The target is a phage protein from Clostridiaceae, possibly a single domain of it: MGIMDIVKKAATGATDEENRKNREKMREIFDGAVADGSAYKLLYCKAENYTDAVLVKVTMHSSYIVGCKESAPRTIAVVPIDADLTAVGEPYIFTKENGGISNASMMGYCSVSNTQYGFTLVPFDYQPGVNRGSKYTLSLRQTQEEIKEFKAFFKKGL

The starting design was a 78-residue minibinder: MRLRFDDDDDLPPLTIQFRTEDGWVSLEIDENGEVTSSDDFDSASRVTLSLSEFPNPSELDRALDALARLGVEFRVIR

This is the structural model for those sequences.
């Protein structure tokens, strides 16, 4: 790994190689897990469940590939993953037909739920000095346009 | 946020911070239960854990196992 790769990773959250590889892998994993996967626009999201108590603080680090399909039907699919893309969980599907409800808050949290399960998701938005992720964060680049479109989809609902 | 519901073997990585007499000390545990990072635990300080403060039993179990693997002395209270 060259010096330029180290600098670029610090500035953007991933080297060019990491970004290309991980975005390709995200698409591959999603398409293998979710029917009609190519119709979905994907975004990497984190969910950090934080407990802040007197003697202990616990942060649980969760990662997801989240797909949004505009129609036929309008769908959100949430695929749990680990940050190195070696473990993949069972997908969770949300449509109007299964009672799916989505929203996006002014704080940047994106929620989706039905009568059985739900998620509060944070689109990964790398910001040097502000949001650099952790070793439990997938190394990739997501543009402000991608994140904005994702939040708009969630805000519109199912 | 939702955790995976169907298998205890699919636990997410944790960052756990313990209160000690000298401040907060942290460690990180991967999905396999291995400690991947830890602060220096002063051997003169004991970690006190409260059963009621952990969100669920699996997080408590992972915290206790991690402390044991590091050789950190601890006490558990209700």

The site centered on the edge of a target strand. The binder's first strand, P13 to R19, paired with the backbone of target L55, K57, T59 and H61. The binder's E53–P55 loop covered one end of this segment, while its E28 and T36 reached target K135 and Y136. All structures and binding effects here are computed estimates, untested by experiment. Each variant was compared with the template, the best design up to that point.

## Variant 1: R2Y

R2Y was disfavored by the calculation. The arginine, in the binder's N-terminal loop, had only grazed target G118, and the tyrosine variant could not be placed reliably. So marginal a contact does not explain the loss.

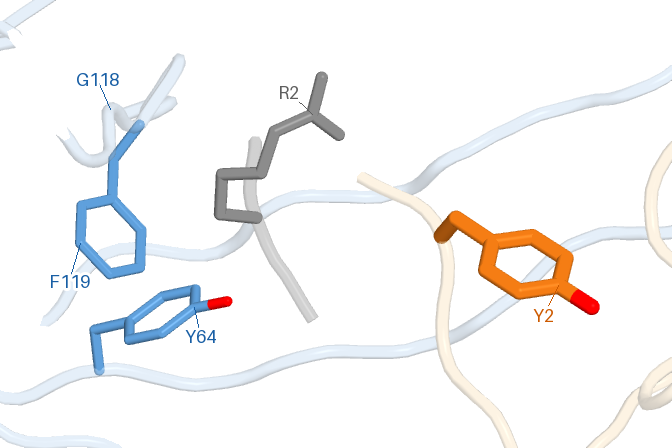
R2Y laid onto the template's pose near target Y64, G118 and F119, with the old side chain gray, the new one orange and target residues blue. Dashes in these pictures mark polar contacts in a single prediction; the text counts only contacts that most of the models share.

## Variant 2: E59Q

E59Q was predicted to improve binding and became the template. Both residues, in the binder's first helix, just brushed target V58 and M60. A neutral amide may be cheaper than a carboxylate to hold beside these nonpolar side chains.

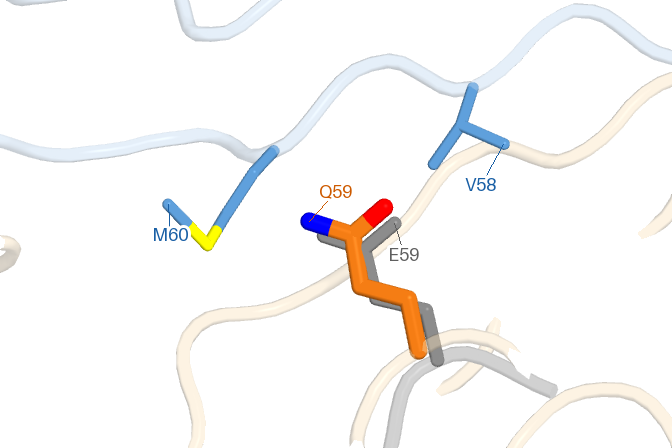
E59Q beside target V58 and M60.

## Variant 3: E53D

With E53D, predicted affinity was lower. The loop glutamate had lain against target A53, V54 and L55 and hydrogen-bonded to the backbone of V54–V56. Aspartate, one methylene shorter, may carry the same charge without reaching those partners, though its pose was too uncertain to tell.

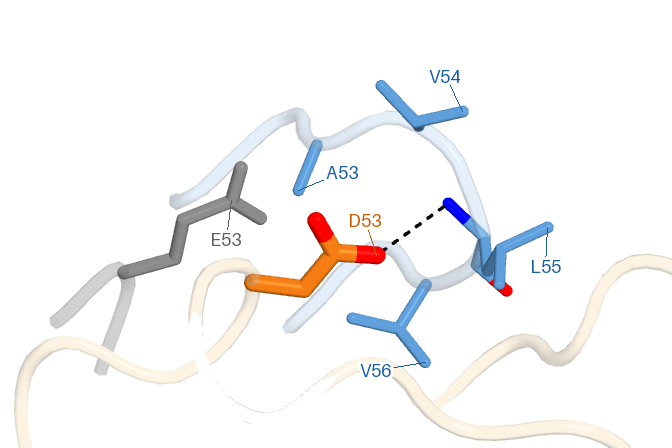
E53D with target A53, V54, L55 and V56.

## Variant 4: Q17E

Q17E was strongly disfavored. In the binder's first strand, Q17 had paired with the backbone of target K57 and leaned against that residue. An acid beside lysine might seem attractive, yet no dependable pose emerged, and the contacts do not say why.

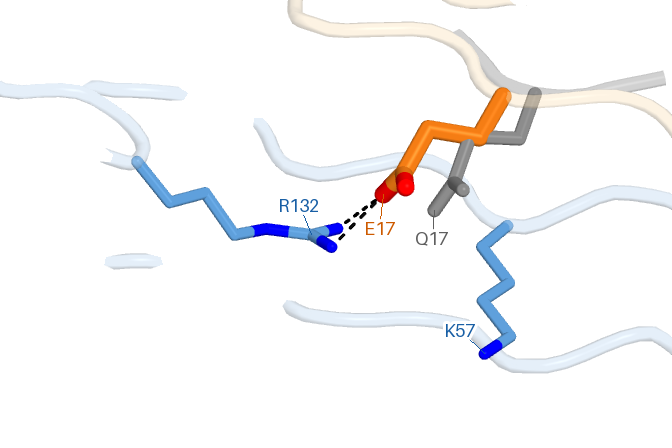
Q17E with target K57 and R132.

## Variant 5: M1S

The modelled interface deteriorated with M1S. In this template the terminal methionine only skimmed target G118, which hardly accounts for the uncertain placement of the serine variant.

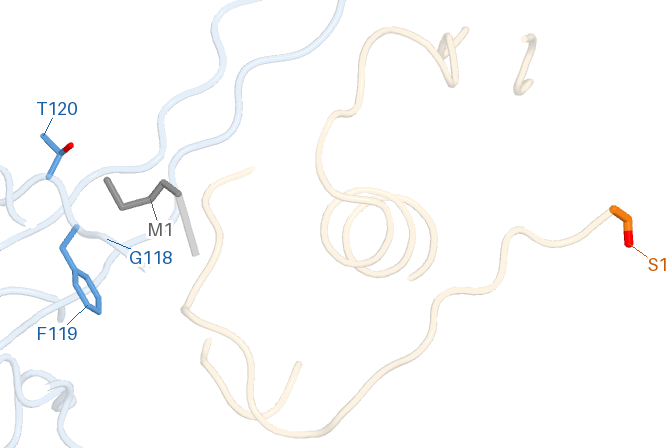
M1S laid onto the template's pose near target G118, F119 and T120.

## Variant 6: D9A

The calculation favored D9A, and it was carried forward. Neither residue made a lasting target contact. Removing a charge from the binder's run of aspartates may have eased repulsion within the loop, but no contact confirms this.

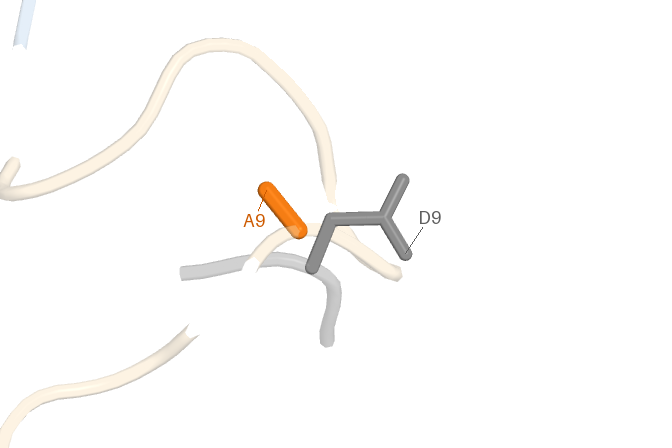
D9A, with no target residue near enough to draw.

## Variant 7: M1Q/L14M/Q17L/F54Y

M1Q/L14M/Q17L/F54Y was predicted to impair binding severely. M1 had been free of the target, but binder L14, Q17 and F54 had rested against target M60, K57 and V56/V58, respectively. With much of the central interface altered and no reliable pose, no single substitution can be blamed.

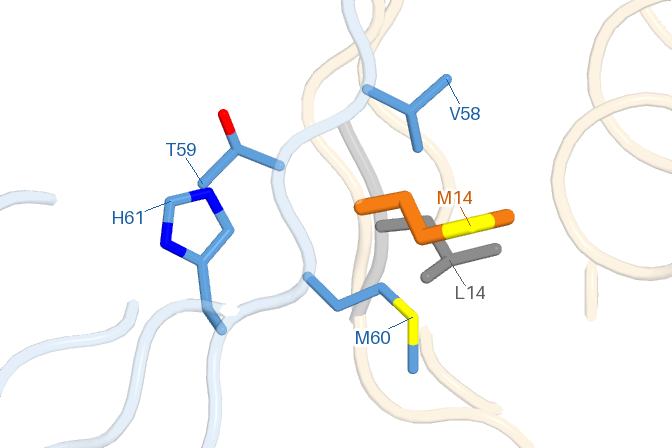
L14M with target V58, T59, M60 and H61.

## Variant 8: L3E

Predicted affinity was much lower with L3E. The loop leucine had no persistent target contact, and the glutamate variant found no convincing pose. This position may need a nonpolar side chain, although the contacts at this stage gave no reason.

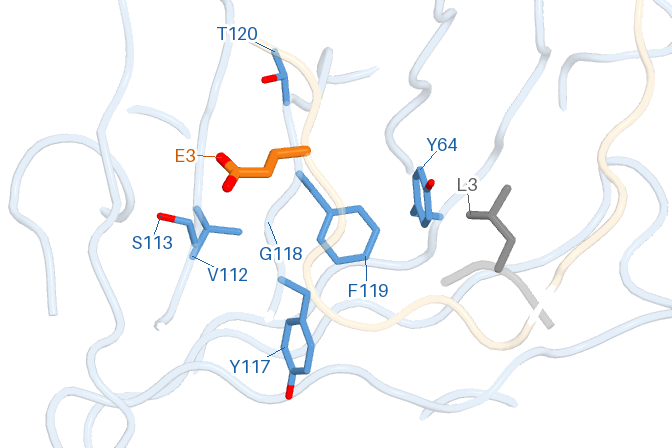
L3E laid onto the template's pose near target Y64, Y117, F119 and T120.

## Variant 9: P13A

P13A was heavily disfavored. The proline, at the start of the binder's first strand, had made a backbone hydrogen bond with target H61 and touched Y136. Alanine left the pose unresolved, perhaps because this template relied on the ring's rigidity.

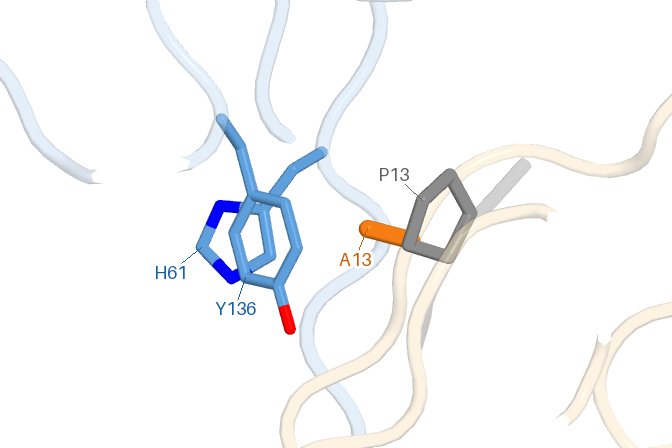
P13A with target H61 and Y136.

## Variant 10: R2E

R2E was predicted to impair binding. Neither side chain engaged the target consistently, and a new contact between binder E53 and target V56 did not compensate. Both replacements of R2 removed a positive charge from an acidic loop, a possible common cause.

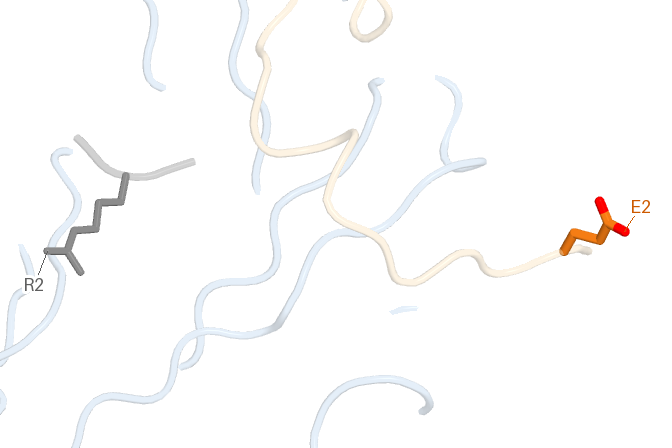
R2E with the template laid onto the new pose and no target residue in range.

## Variant 11: E31H

The modelled interface improved with E31H, giving a new template. The binder's loop glutamate had sat close to the like charge of target D82, whereas histidine settled against target A87. Relief of that repulsion probably helped, along with the new packing.

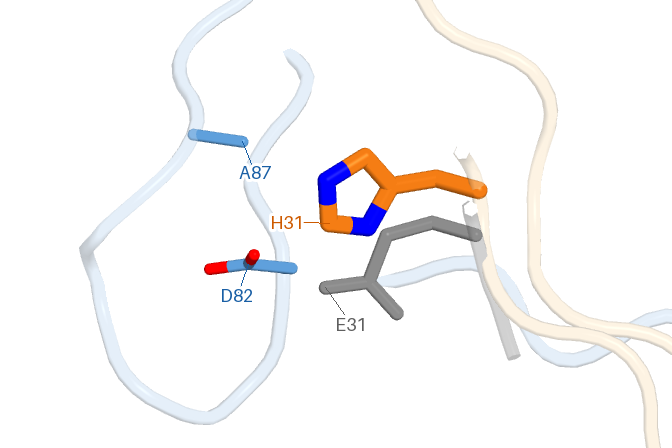
E31H with target D82 and A87.

## Variant 12: T36L

T36L lowered the predicted affinity. Threonine, on the binder's third strand, had hydrogen-bonded to target K135, while leucine merely lay against it. In this pose, the polar interaction was apparently worth more than added nonpolar bulk.

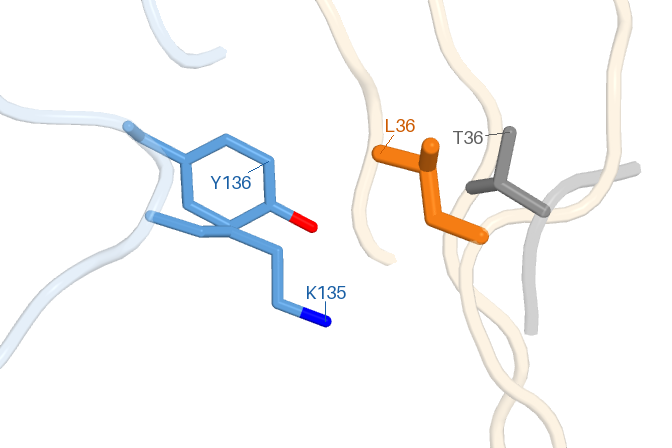
T36L with target K135 and Y136.

## Variant 13: T48V

T48V made no appreciable difference to the calculation and was not kept. These similarly shaped residues, on the binder's fourth strand, both touched target L55 only lightly, suggesting that the hydroxyl mattered little.

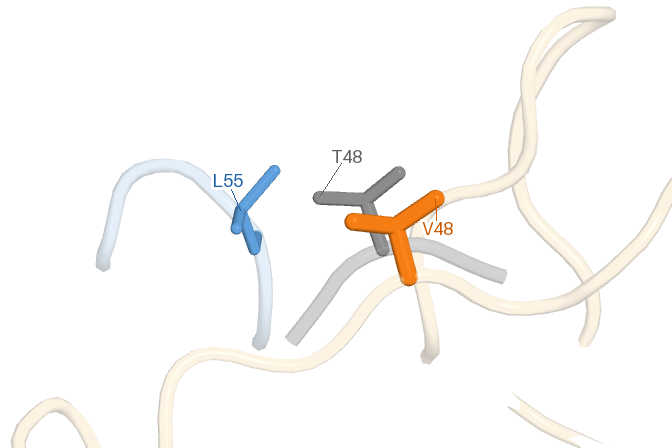
T48V beside target L55.

## Variant 14: R19K

Predicted affinity was essentially unchanged by R19K, so the template stood. Lysine preserved the first strand's backbone pairing and packing with target L55, neither of which seems to require a guanidinium group.

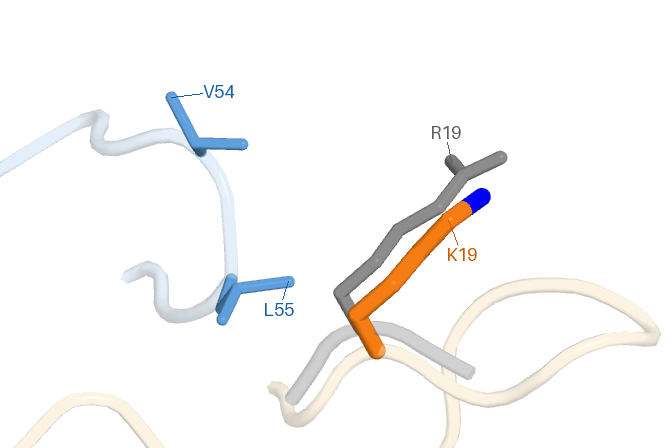
R19K with target V54 and L55.

## Variant 15: P12A/P13A/E28S/E53A

P12A/P13A/E28S/E53A was favored by the calculation and became the template. Binder A12 still met target M60, and A13 kept the H61 backbone bond and Y136 contact. Binder S28 lost the glutamate's salt bridge to target K135 and hydrogen bond to Y136, while binder A53 gave up the bonds to the V54–V56 backbone. Binder T36 also lost its hydrogen bond to K135.

The pose shifted and the N-terminal loop docked: binder F5 met target V88, D6 paired with the V88 backbone, and D8 lay against P80. Removing adjacent prolines may have let the loop reach this surface, but no substitution can be credited individually. P13A alone had been strongly disfavored, so its effect evidently depended on context.

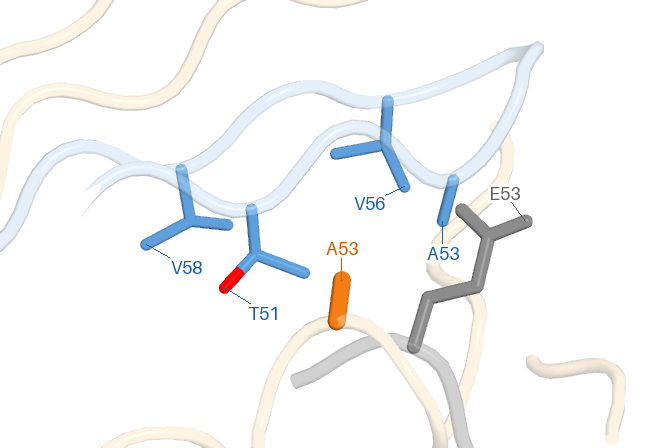
E53A near target T51, A53, V56 and V58, with the template laid onto the new pose.

## Variant 16: R4E/F5M/F18A/T48G

The modelled interface deteriorated sharply with R4E/F5M/F18A/T48G. Binder R4 had paired with the backbone of target T86 and V88, and F5 had covered V88–E90. Neither replacement stayed in contact, and binder D6 and D8 lost their hydrogen bonds. Shrinking binder F18 and T48 also thinned the packing at target V56 and L55. Either region could be responsible.

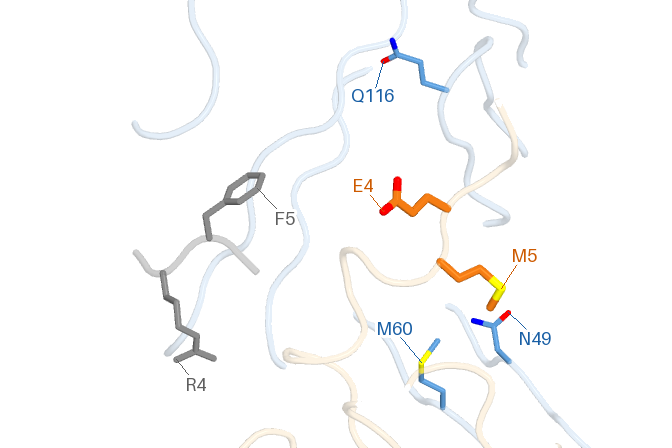
R4E and F5M near target N49, M60 and Q116, with the template laid onto the new pose.

## Variant 17: A13P

Restoring proline with A13P was predicted to impair binding greatly. The backbone bond to target H61 survived, but the pose shifted and binder F5, D6 and D8 lost their hold on target V88 and Y92. This isolates position 13: the docked loop apparently needed a backbone freedom that proline denied.

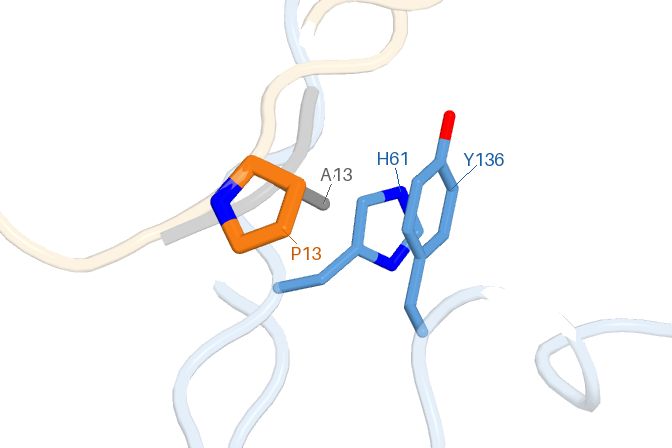
A13P with target H61 and Y136.

## Variant 18: F54H

Predicted affinity fell steeply with F54H. The binder's loop phenylalanine had rested on target V58, whereas the more polar histidine held no contact. The pose moved and the same N-terminal contacts with V88 and Y92 were lost, despite new hydrogen bonds to target K135 and Y136. F54 thus seems to help position the whole binder.

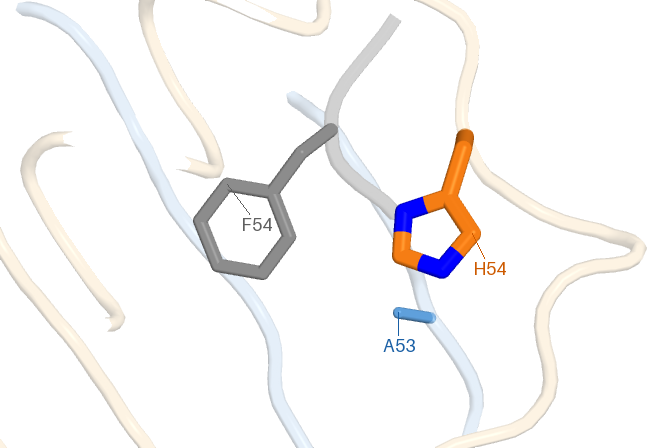
F54H near target A53, with the template laid onto the new pose.

## The resulting design

The best design was variant 15, carrying D9A/P12A/P13A/E28S/E31H/E53A/E59Q: MRLRFDDDADLAALTIQFRTEDGWVSLSIDHNGEVTSSDDFDSASRVTLSLSAFPNPSQLDRALDALARLGVEFRVIR

Its predicted binding was far better than the starting design's, and its interface was modelled with confidence.

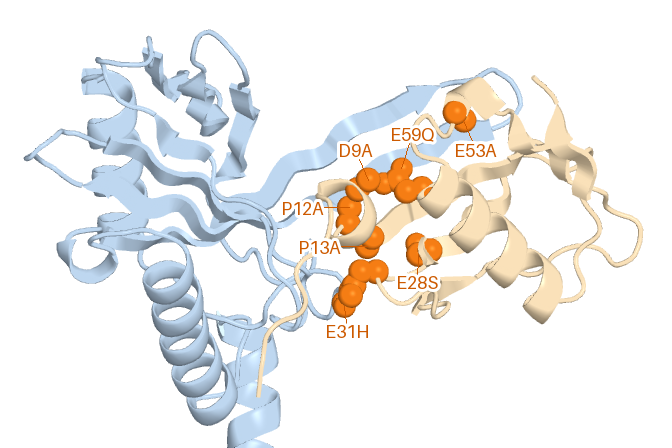
The final complex, with the target pale blue, the binder pale orange and substituted side chains as orange spheres.

The predictions favored a binder strand, residues 13–19, paired with target L55–H61 and supported by nonpolar side chains: binder L14 against target M60, I16 and F54 against V58, and F18 against V56. They also favored a second anchor on target P80–Y92. There, binder R4 and D6 supplied backbone hydrogen bonds, L3, F5 and L11 supplied hydrophobic packing, and D8 hydrogen-bonded to Y92. Near target D82 and D84, histidine at binder position 31 was preferred to an acid and ultimately hydrogen-bonded to both.

The calculations argued against acids at binder positions 2, 3 and 17, histidine in place of F54, and proline at 13 once the loop was docked. Conservative changes at 19 and 48 were tolerated. Polar contacts with target K135 and Y136 appeared useful in the earlier pose, but could be given up in a design that gained the second anchor.